Minibinder design against a DUF3368 domain-containing protein

Target, a DUF3368 domain-containing protein from unclassified Candidatus Micrarchaeota (possibly a single domain of it): MKAACNSTPLIYLAKAGELQLLKKLFSTVPITPDVFEEVVSAGKAKGFADASLVEEATKQGWLTVRETGKQHFSAGQLDKSELSAINLALDTKAECLLIDEAPGRLAAKSLGLKCHGTVFIVLSALRKKIISAEHARLILRKIVSAGFRLKPELFAHAYEKTNQ

Starting design, a 92-residue helical minibinder: QNAFAYLADEFGLDESEFDDEEFKEDLLIIFADLFKLVVRKASSSELKRIEAALRKMLESTDDEDLKEFLRAFLKILKKRQSKQSSDDDYYQ

Computed backbone of the complex, before any changes:
């Protein structure tokens, strides 16, 4: 499966010590210079250890920094990294975009892109038996503890859908 | 449209993923773990909304697997609400 990646999956998989799941699932993963700047350059300036892990992945060559050609899509409500990741997915004709942020996911879906988040990456690794169920549970606890947002609205929203 | 299907879809899984009984059982445990993490940080009003949603779904479904799933979530939620109420009393 060919997948371009936004910042959030890189950050949280690196914080959990599981960045290699991306390599195992997708073989090579392109990111944009804007995503690299956010995760690596800005992260190192803030002293985040995950920044060094992501940088090492780019030096190893499986995480590739790739310029986008033309800007296929623009929306003022998206940050630079989200916008660039969507355009990279379009340029590379990626089968999916790895992205967690709701505005970026909505925009990418309107352009016909499949979107998958950080939780999907972990569950996909479990599905493919790359990790055990106990390992997947540990990863998910680590990413939430590190600040990955699992919104209570996810569960409350089910109420609204079933009642209306 | 049941809550389990909605949650699975939100994480990018489709119905064919549930033909594997071992994977489905692992998912149920994982969803329960995620629910525990979510309710830990939820406000009293969010917990009440979630409880109402779960109870309404439990009343409206005939699917016994879904009922079991919903009862497990309600148990987690009630344990969290009991802790939050106790903390509130403690601090006035």
């Amino acid at each position: 499966m060919k997948a371009a990646c936004n910042s959030t999956p890189l950050i949280y998989l690196a914080k959990a010590g599981e960045l290699q799941l991306l390599k195992k699932l997708f073989s090579t993963v392109p990111i944009t210079p804007d995503v690299f700047e956010e995760v690596v350059s800005a992260g190192k300036a803030k002293g985040f250890a995950d920044a060094s892990l992501v940088e090492e992945a780019t030096k190893q060559g499986w995480l590739t920094v790739r310029e986008t050609g033309k800007q296929h899509f623009s929306a003022g409500q998206l940050d630079k990294s989200e916008l660039s990741a969507i355009n990279l997915a379009l340029d590379t004709k990626a089968e999916c975009l790895l992205i967690d942020e709701a505005p970026g996911r909505l925009a990418a879906k309107s352009l016909g892109l499949k979107c998958h988040g950080t939780v999907f990456i972990v569950l996909s690794a479990l599905r493919k038996k790359i990790i055990s169920a106990e390992h997947a549970r540990l990863i998910l606890r680590k990413i939430v503890s590190a600040g990955f947002r699992l919104k209570p609205e996810l569960f409350a929203h089910a109420y609204e859908k079933t009642n209306q | 449209q049941n809550a389990f299907a909605y949650l699975a879809d939100e994480f990018g899984l489709d119905e064919s993923e549930f033909d594997d009984e071992e994977f489905k059982e692992d998912l149920l445990i994982i969803f329960a773990d995620l629910f525990k993490l979510v309710v830990r940080k939820a406000s009293s009003s969010e917990l009440k909304r979630i409880e109402a949603a779960l109870r309404k779904m439990l009343e409206s479904t005939d699917d016994e697997d879904l009922k079991e799933f919903l009862r497990a979530f309600l148990k987690i939620l009630k344990k969290r609400q009991s802790k939050q109420s106790s903390d509130d009393d403690y601090y006035q």

The site was a mostly helical surface of the target, with a hydrophobic middle (V119, L123, L140, L150, L154, F155) bordered by R127, R137 and R141. Binder helices 1 and 3 covered the middle, and helix 4 lay along the target's C-terminal helix. Residues numbered above 100 belong to the target, and the rest to the binder. All structures and outcomes here were predicted by computation, and none was tested at the bench.

Candidate 1. Following L27->F and I30->F, the binder was predicted to bind more weakly than the starting design. Both positions lay in helix 3 and packed against target L123. F27 kept that contact, while F30 left R137 and spread over V119, V122, L123, A136 and L140. Nearby, binder F23 lost target L126. The rings may have crowded an already filled surface despite their wider reach. Neither was kept.

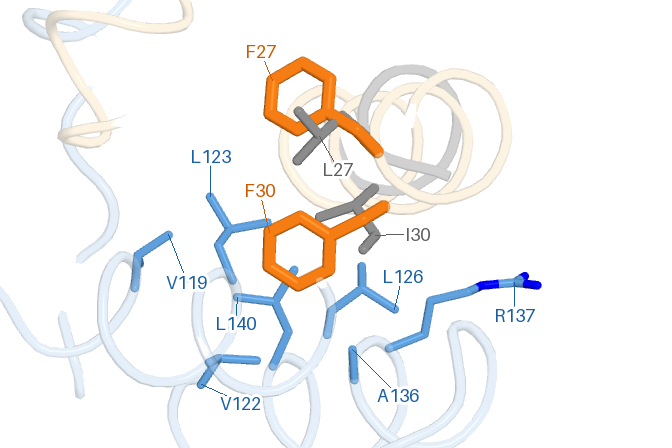
I30->F and L27->F near target V119, L123 and L140, with old side chains in gray, new ones in orange and target residues in blue. Here and below, any dashes link polar atoms that lie close in one sampled model; the text goes by what most predictions agree on, which may be fewer bonds.

Candidate 2. The complex formed by the binder bearing E17->Y and D20->Y was likely far looser, by prediction, than with the starting design. E17 in helix 2 and D20 in the following loop had both formed salt bridges with target R127. Y17 packed on F120, S124 and R127 and made a backbone hydrogen bond to R127, whereas Y20 found no stable partner. The new packing apparently could not replace the negative charge beside this arginine, and the pair was dropped.

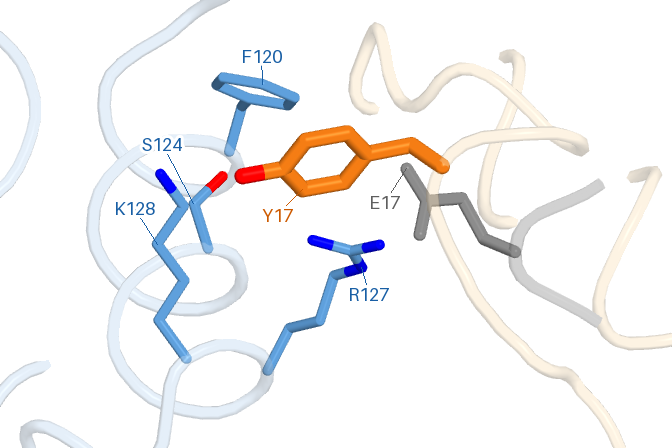
E17->Y beside target F120, S124 and R127, with the old binder superimposed on the new pose.

Candidate 3. Versus the starting design, the binder with D9->S and A53->S was predicted to bind better. Position 9 in helix 1 had no lasting contact with the target in either form. In helix 4, A53 had packed on target Y159, and S53 instead hydrogen-bonded to the backbone of A156. Serine adds a polar bond with little bulk, which may have helped, although D9->S could also have contributed. Both mutations were carried forward.

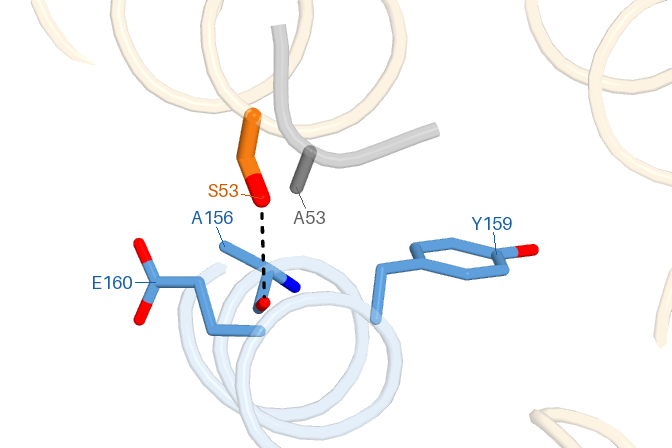
A53->S near target A156, Y159 and E160.

Candidate 4. Carrying L34->M and E46->R, the binder was impaired in predicted binding relative to the best design so far. L34 in helix 3 had packed on target L140 and L150, and methionine also reached V119 and F155. In helix 4, R46 turned a like-charge approach to target E153 into a salt bridge. Both changes looked favorable locally, but binder F11 lost L150 and V38 lost F155, so the longer methionine may have displaced its neighbors. Both were discarded.

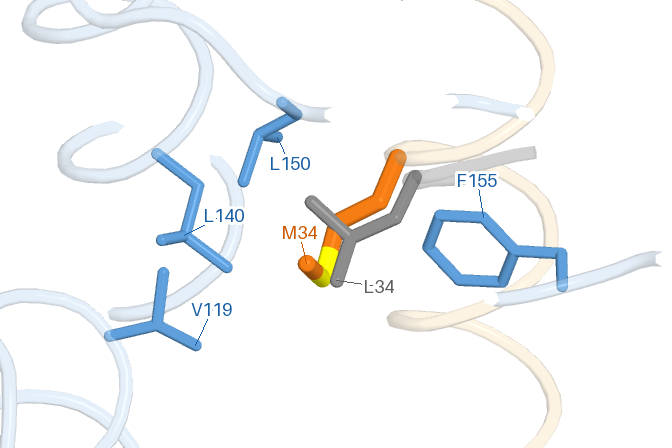
L34->M among target V119, L140, L150 and F155.

Candidate 5. Relative to the best design so far, E17->N and M57->R did not appreciably alter the modelled association with the target. N17 replaced the salt bridge to target R127 with a hydrogen bond. In helix 4, M57 had rested on target Y159 and N163, while R57 made no persistent contact. This suggested that the methionine's packing was dispensable and that a neutral polar partner for R127 could be tolerated. The design stayed as it was.

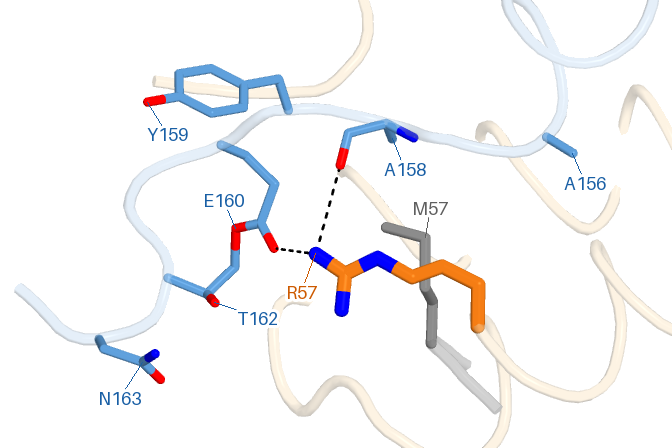
M57->R near target Y159, T162 and N163.

Candidate 6. Following E17->D and M57->Q, the binder was predicted to bind more strongly than the best design so far. D17 preserved the salt bridge with target R127, and Q57 stayed on Y159 but gave up N163. Binder L13 also lost target L123. The shorter aspartate may have formed its bridge at less cost in flexibility, but the contacts offered no clear explanation. Both mutations were kept.

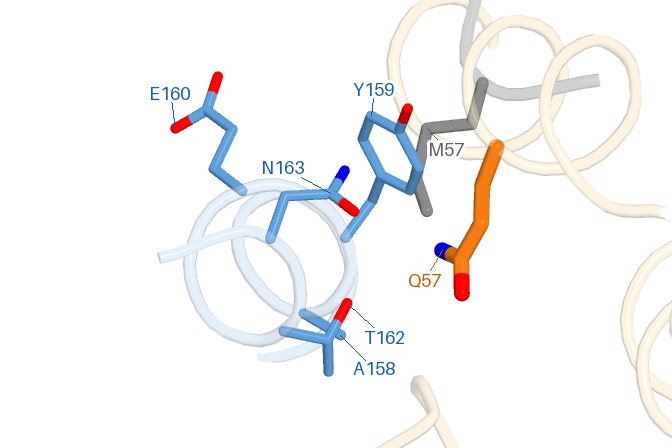
M57->Q near target Y159 and N163.

Candidate 7. The modelled complex with I30->Y and I50->W was likely far looser than with the best design so far. I30 had packed on target L123 and R137, and I50 in helix 4 on P152. The mutant could not be placed reliably on the target, so its contacts were unknown. As in candidate 1, a ring at position 30 may have been too bulky, though the tryptophan could equally have been responsible. Both isoleucines were retained.

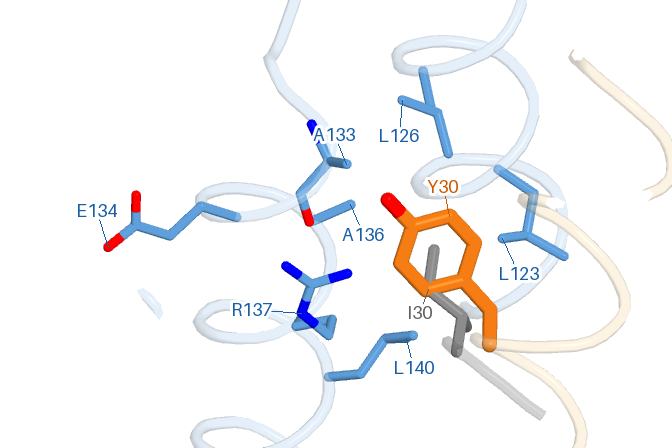
I30->Y near target L123, R137 and L140.

Candidate 8. Versus the best design so far, the binder with Q1->H and F11->Y was expected to bind worse. The N-terminal Q1 had only grazed target T162, and H1 made no regular contact. F11 in helix 1 had sat among target V119, L123, L150 and L154, and tyrosine kept all but L150. Binder E10 gained a salt bridge with R105, while D20 lost its bridges to R127 and K129. A hydroxyl was plausibly a poor fit among these nonpolar side chains. Neither mutation was adopted.

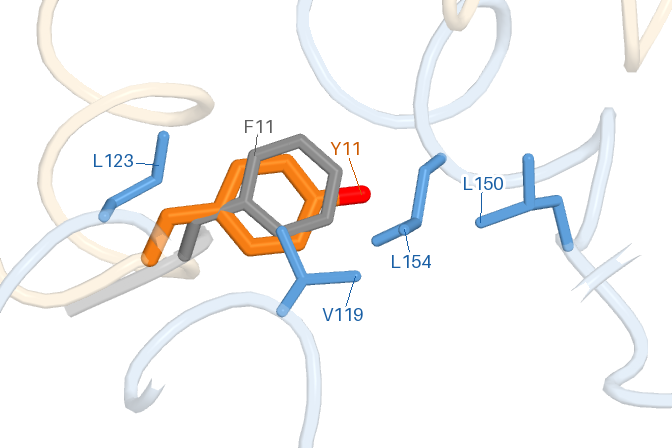
F11->Y among target V119, L123, L150 and L154.

Candidate 9. Carrying E10->P and E46->N, the binder was about unchanged in predicted binding from the best design so far. The pose shifted, and position 10 in helix 1 moved from target L154 to F155, A158 and Y159. Binder Y6 traded A158 and K161 for Y159 and N163. N46 packed on P152 and E153 without the glutamate's like charge. Gains and losses seemed to balance, and the pair was not taken forward.

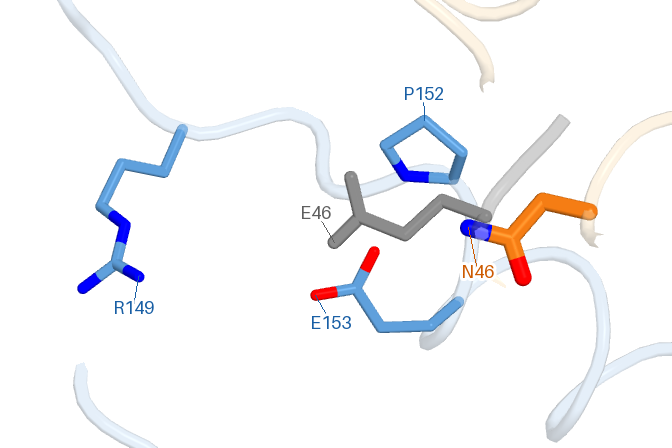
E46->N beside target P152 and E153.

Candidate 10. Relative to the best design so far, A3->P and R49->M left the computed association about the same. A3 in helix 1 had brushed target A158 and T162, and proline, often tolerated at the start of a helix, packed on Y159 and T162. In helix 4, M49 exchanged the arginine's salt bridge with target E153 for packing on E153 and A156. That bridge therefore appeared replaceable. Neither change was kept.

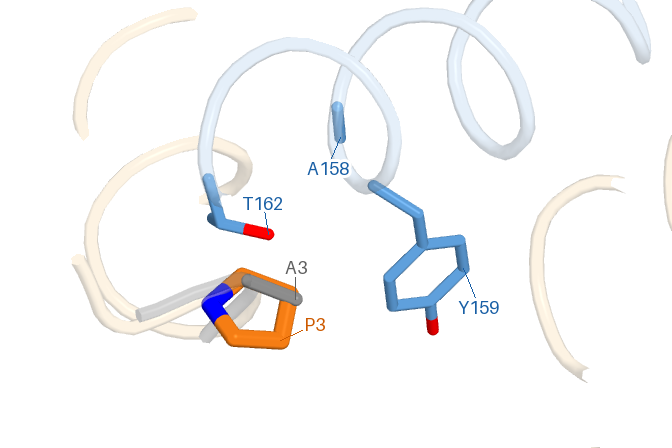
A3->P near target A158, Y159 and T162.

Candidate 11. Following E10->F and R49->Y, the binder was predicted to bind more weakly than the best design so far. F10 added target K151 to the existing contact with L154, and Y49 left the E153 salt bridge to pack on A158. The pose shifted, with binder Y6 losing A158 and K161 and L7 losing L154. Those losses had also occurred in candidate 9 without a penalty, so the contacts did not fully explain the result. Both mutations were dropped.

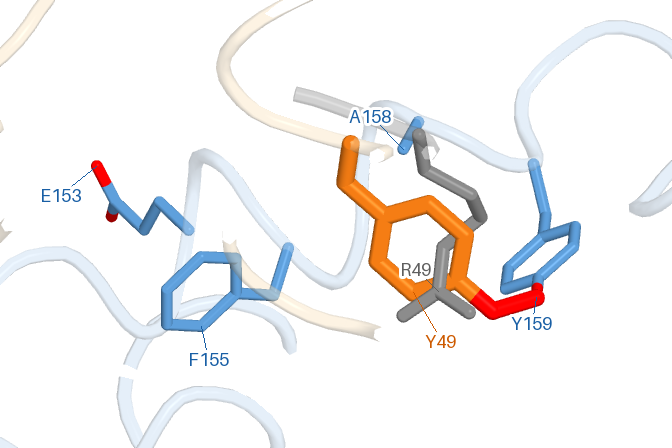
R49->Y near target E153 and A158.

Candidate 12. The complex with D33->Y and L37->H was, by prediction, far looser than with the best design so far. In helix 3, D33 had formed a salt bridge with target R137, and L37 had packed on R141 and V144. Y33 lay against L140 and R141 instead, H37 kept only V144, and binder I30 lost R137. Removing an acid from this basic edge and making a hydrophobic neighbor polar were both plausible costs. The pair was rejected.

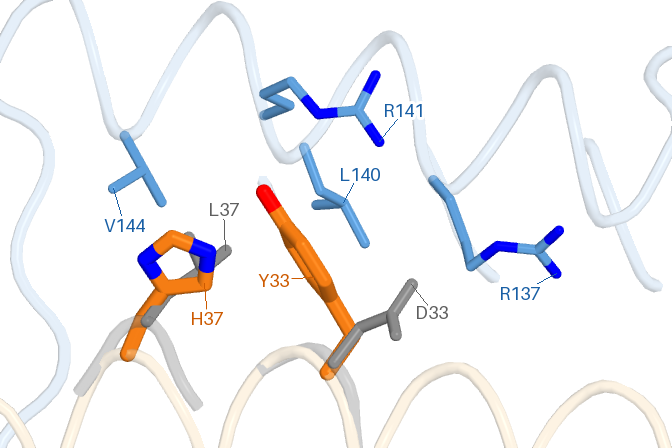
D33->Y and L37->H facing target R137, L140, R141 and V144.

Candidate 13. Versus the best design so far, the binder with F23->S and F31->M was predicted to bind far worse. F23 in helix 3 had packed on target L126 and R127, and serine held neither. Position 31, in the same helix, only skimmed F155 in both forms. Binder D20 also lost its salt bridge to R127. Losing the ring at position 23 was the more obvious cost, though F31 may have supported the binder's own fold. Both phenylalanines stayed.

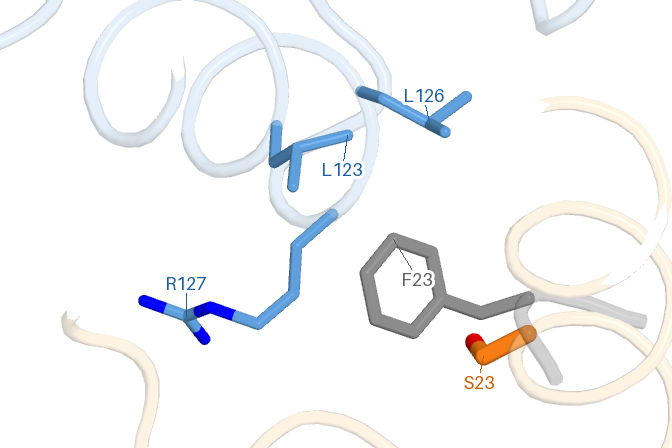
F23->S near target L123, L126 and R127.

Candidate 14. Carrying F23->W and A42->P, the binder was greatly impaired in modelled binding relative to the best design so far. W23 kept target L126 and R127 and added L123. In the loop before helix 4, P42 lost the alanine's slight contact with target P152. These contacts did not account for so large a drop. Position 23 may have needed a ring of phenylalanine's size, or proline may have strained the loop. Neither was carried forward.

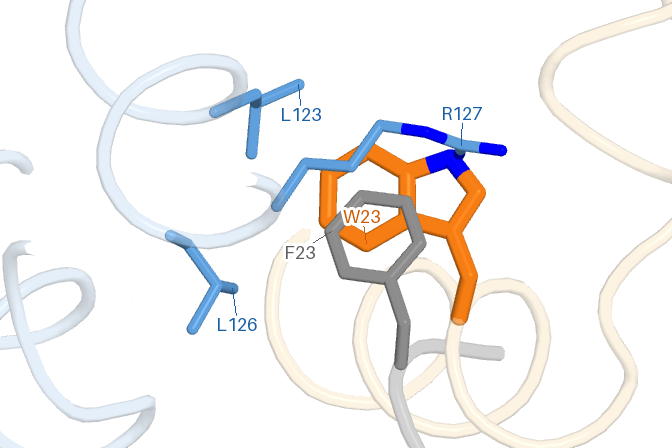
F23->W against target L123, L126 and R127.

Candidate 15. Relative to the best design so far, A3->T and L27->I strengthened the predicted association with the target. T3 remained marginal, lightly touching target F155 and A158 rather than A158 and T162, and I27 packed on L123 as leucine had. Elsewhere, binder Y6 gained L154 and I50 gained F155, while Y6 lost K161 and F11 lost L150 and L154. The branched side chains may have subtly reseated the helices, but neither could be credited alone. Both were kept.

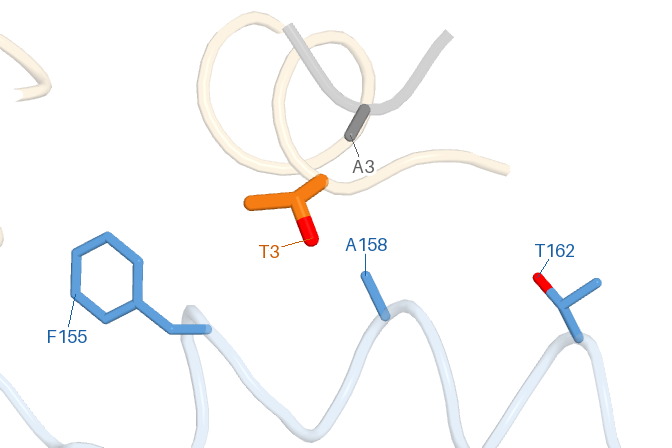
A3->T near target F155, A158 and T162.

Candidate 16. Following D17->T and I29->M, the binder was expected to bind more weakly than the best design so far. T17 merely packed on target R127, where aspartate had made a salt bridge. In helix 3, M29 packed on R137 as isoleucine had, and binder I50 lost F155. Unlike the asparagine of candidate 5, threonine made no polar bond to R127, which may explain the difference. Both mutations were discarded.

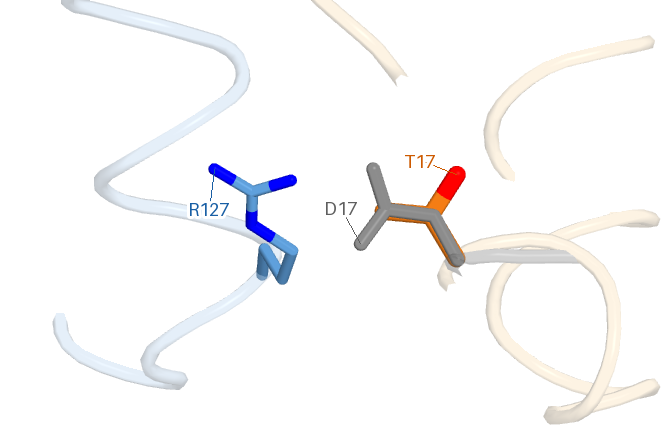
D17->T beside target R127.

Candidate 17. The modelled complex with S16->E and K56->Q was likely no different in strength from that of the best design so far. Position 16 in helix 2 did not engage the target as either residue. In helix 4, Q56 kept the lysine's packing on target Y159 but lost its hydrogen bond, which apparently contributed little. The design was left unchanged.

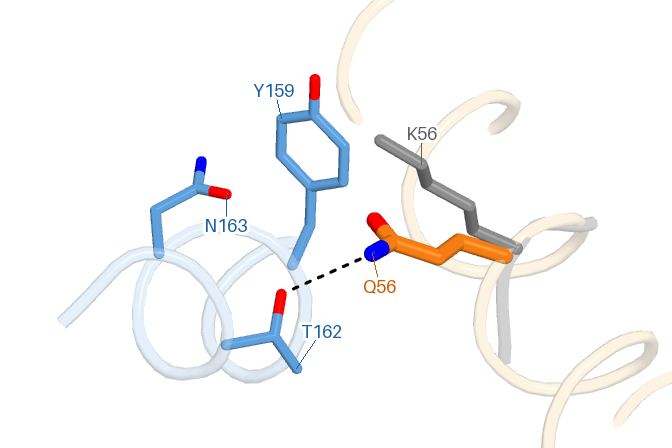
K56->Q near target Y159, T162 and N163.

Candidate 18. Versus the best design so far, the binder with F11->V and D17->Q was predicted to bind far worse. F11 had packed on target V119 and L123, and the smaller valine reached only V119. Q17 lay against R127 with no salt bridge. The candidate probably paid both for an underfilled hydrophobic patch and for the lost charge pair, in unknown proportions. Neither mutation was kept.

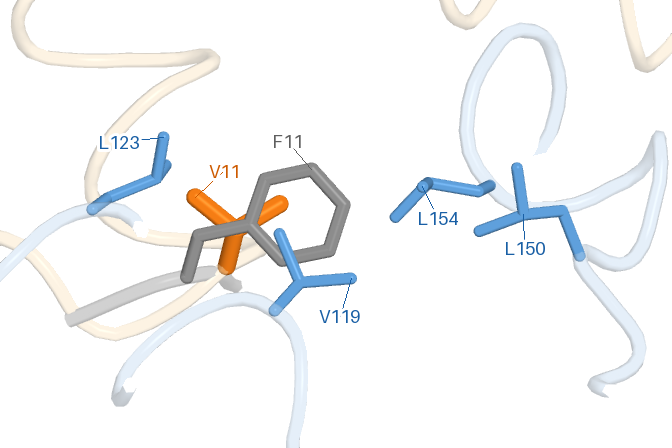
F11->V near target V119, L123, L150 and L154.

The best design overall was candidate 15, which combined A3->T, D9->S, E17->D, L27->I, A53->S and M57->Q. It was predicted to bind far better than the starting design, and its interface was modelled with confidence.

Final design: QNTFAYLASEFGLDESDFDDEEFKEDILIIFADLFKLVVRKASSSELKRIEASLRKQLESTDDEDLKEFLRAFLKILKKRQSKQSSDDDYYQ

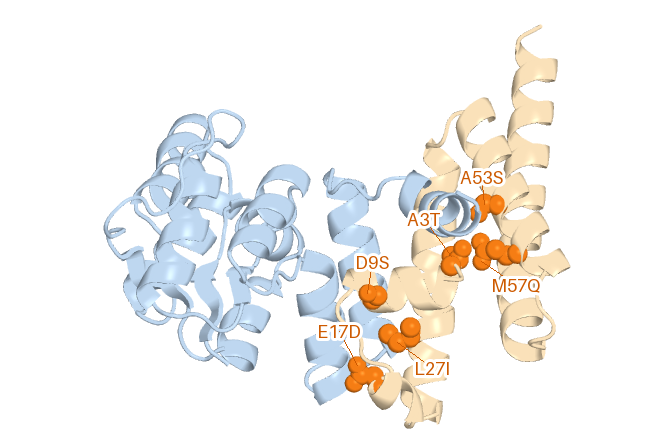
The final complex, with the target in pale blue, the binder in pale orange and the side chains that differ from the start as orange spheres.

Although paired mutations left individual effects uncertain, the predictions favored a close-fitting hydrophobic center. That meant phenylalanine at binder position 11 against target V119 and L123, and at 23 against L126 and R127. It also meant aliphatic side chains at 27 and 30 on L123, at 34 on L140 and L150, at 37 on V144, and at 50 on P152 and F155. Binder Y6, L7, F35, V38 and F73 completed the cover around target L154 and F155, but were never varied.

At the edges, the predictions favored an acid at 17 for target R127, with asparagine tolerated, and aspartate at 33 for R137. Serine at 53 and glutamine at 57 suited the target's C-terminal helix, and positions 16, 49 and 56 showed some latitude. The changes to avoid were aromatic rings in place of the central aliphatic or bordering acidic residues, and departures from phenylalanine at 11 or 23. Added contacts often came with weaker predicted binding, whereas every improved candidate used side chains of similar or modest size.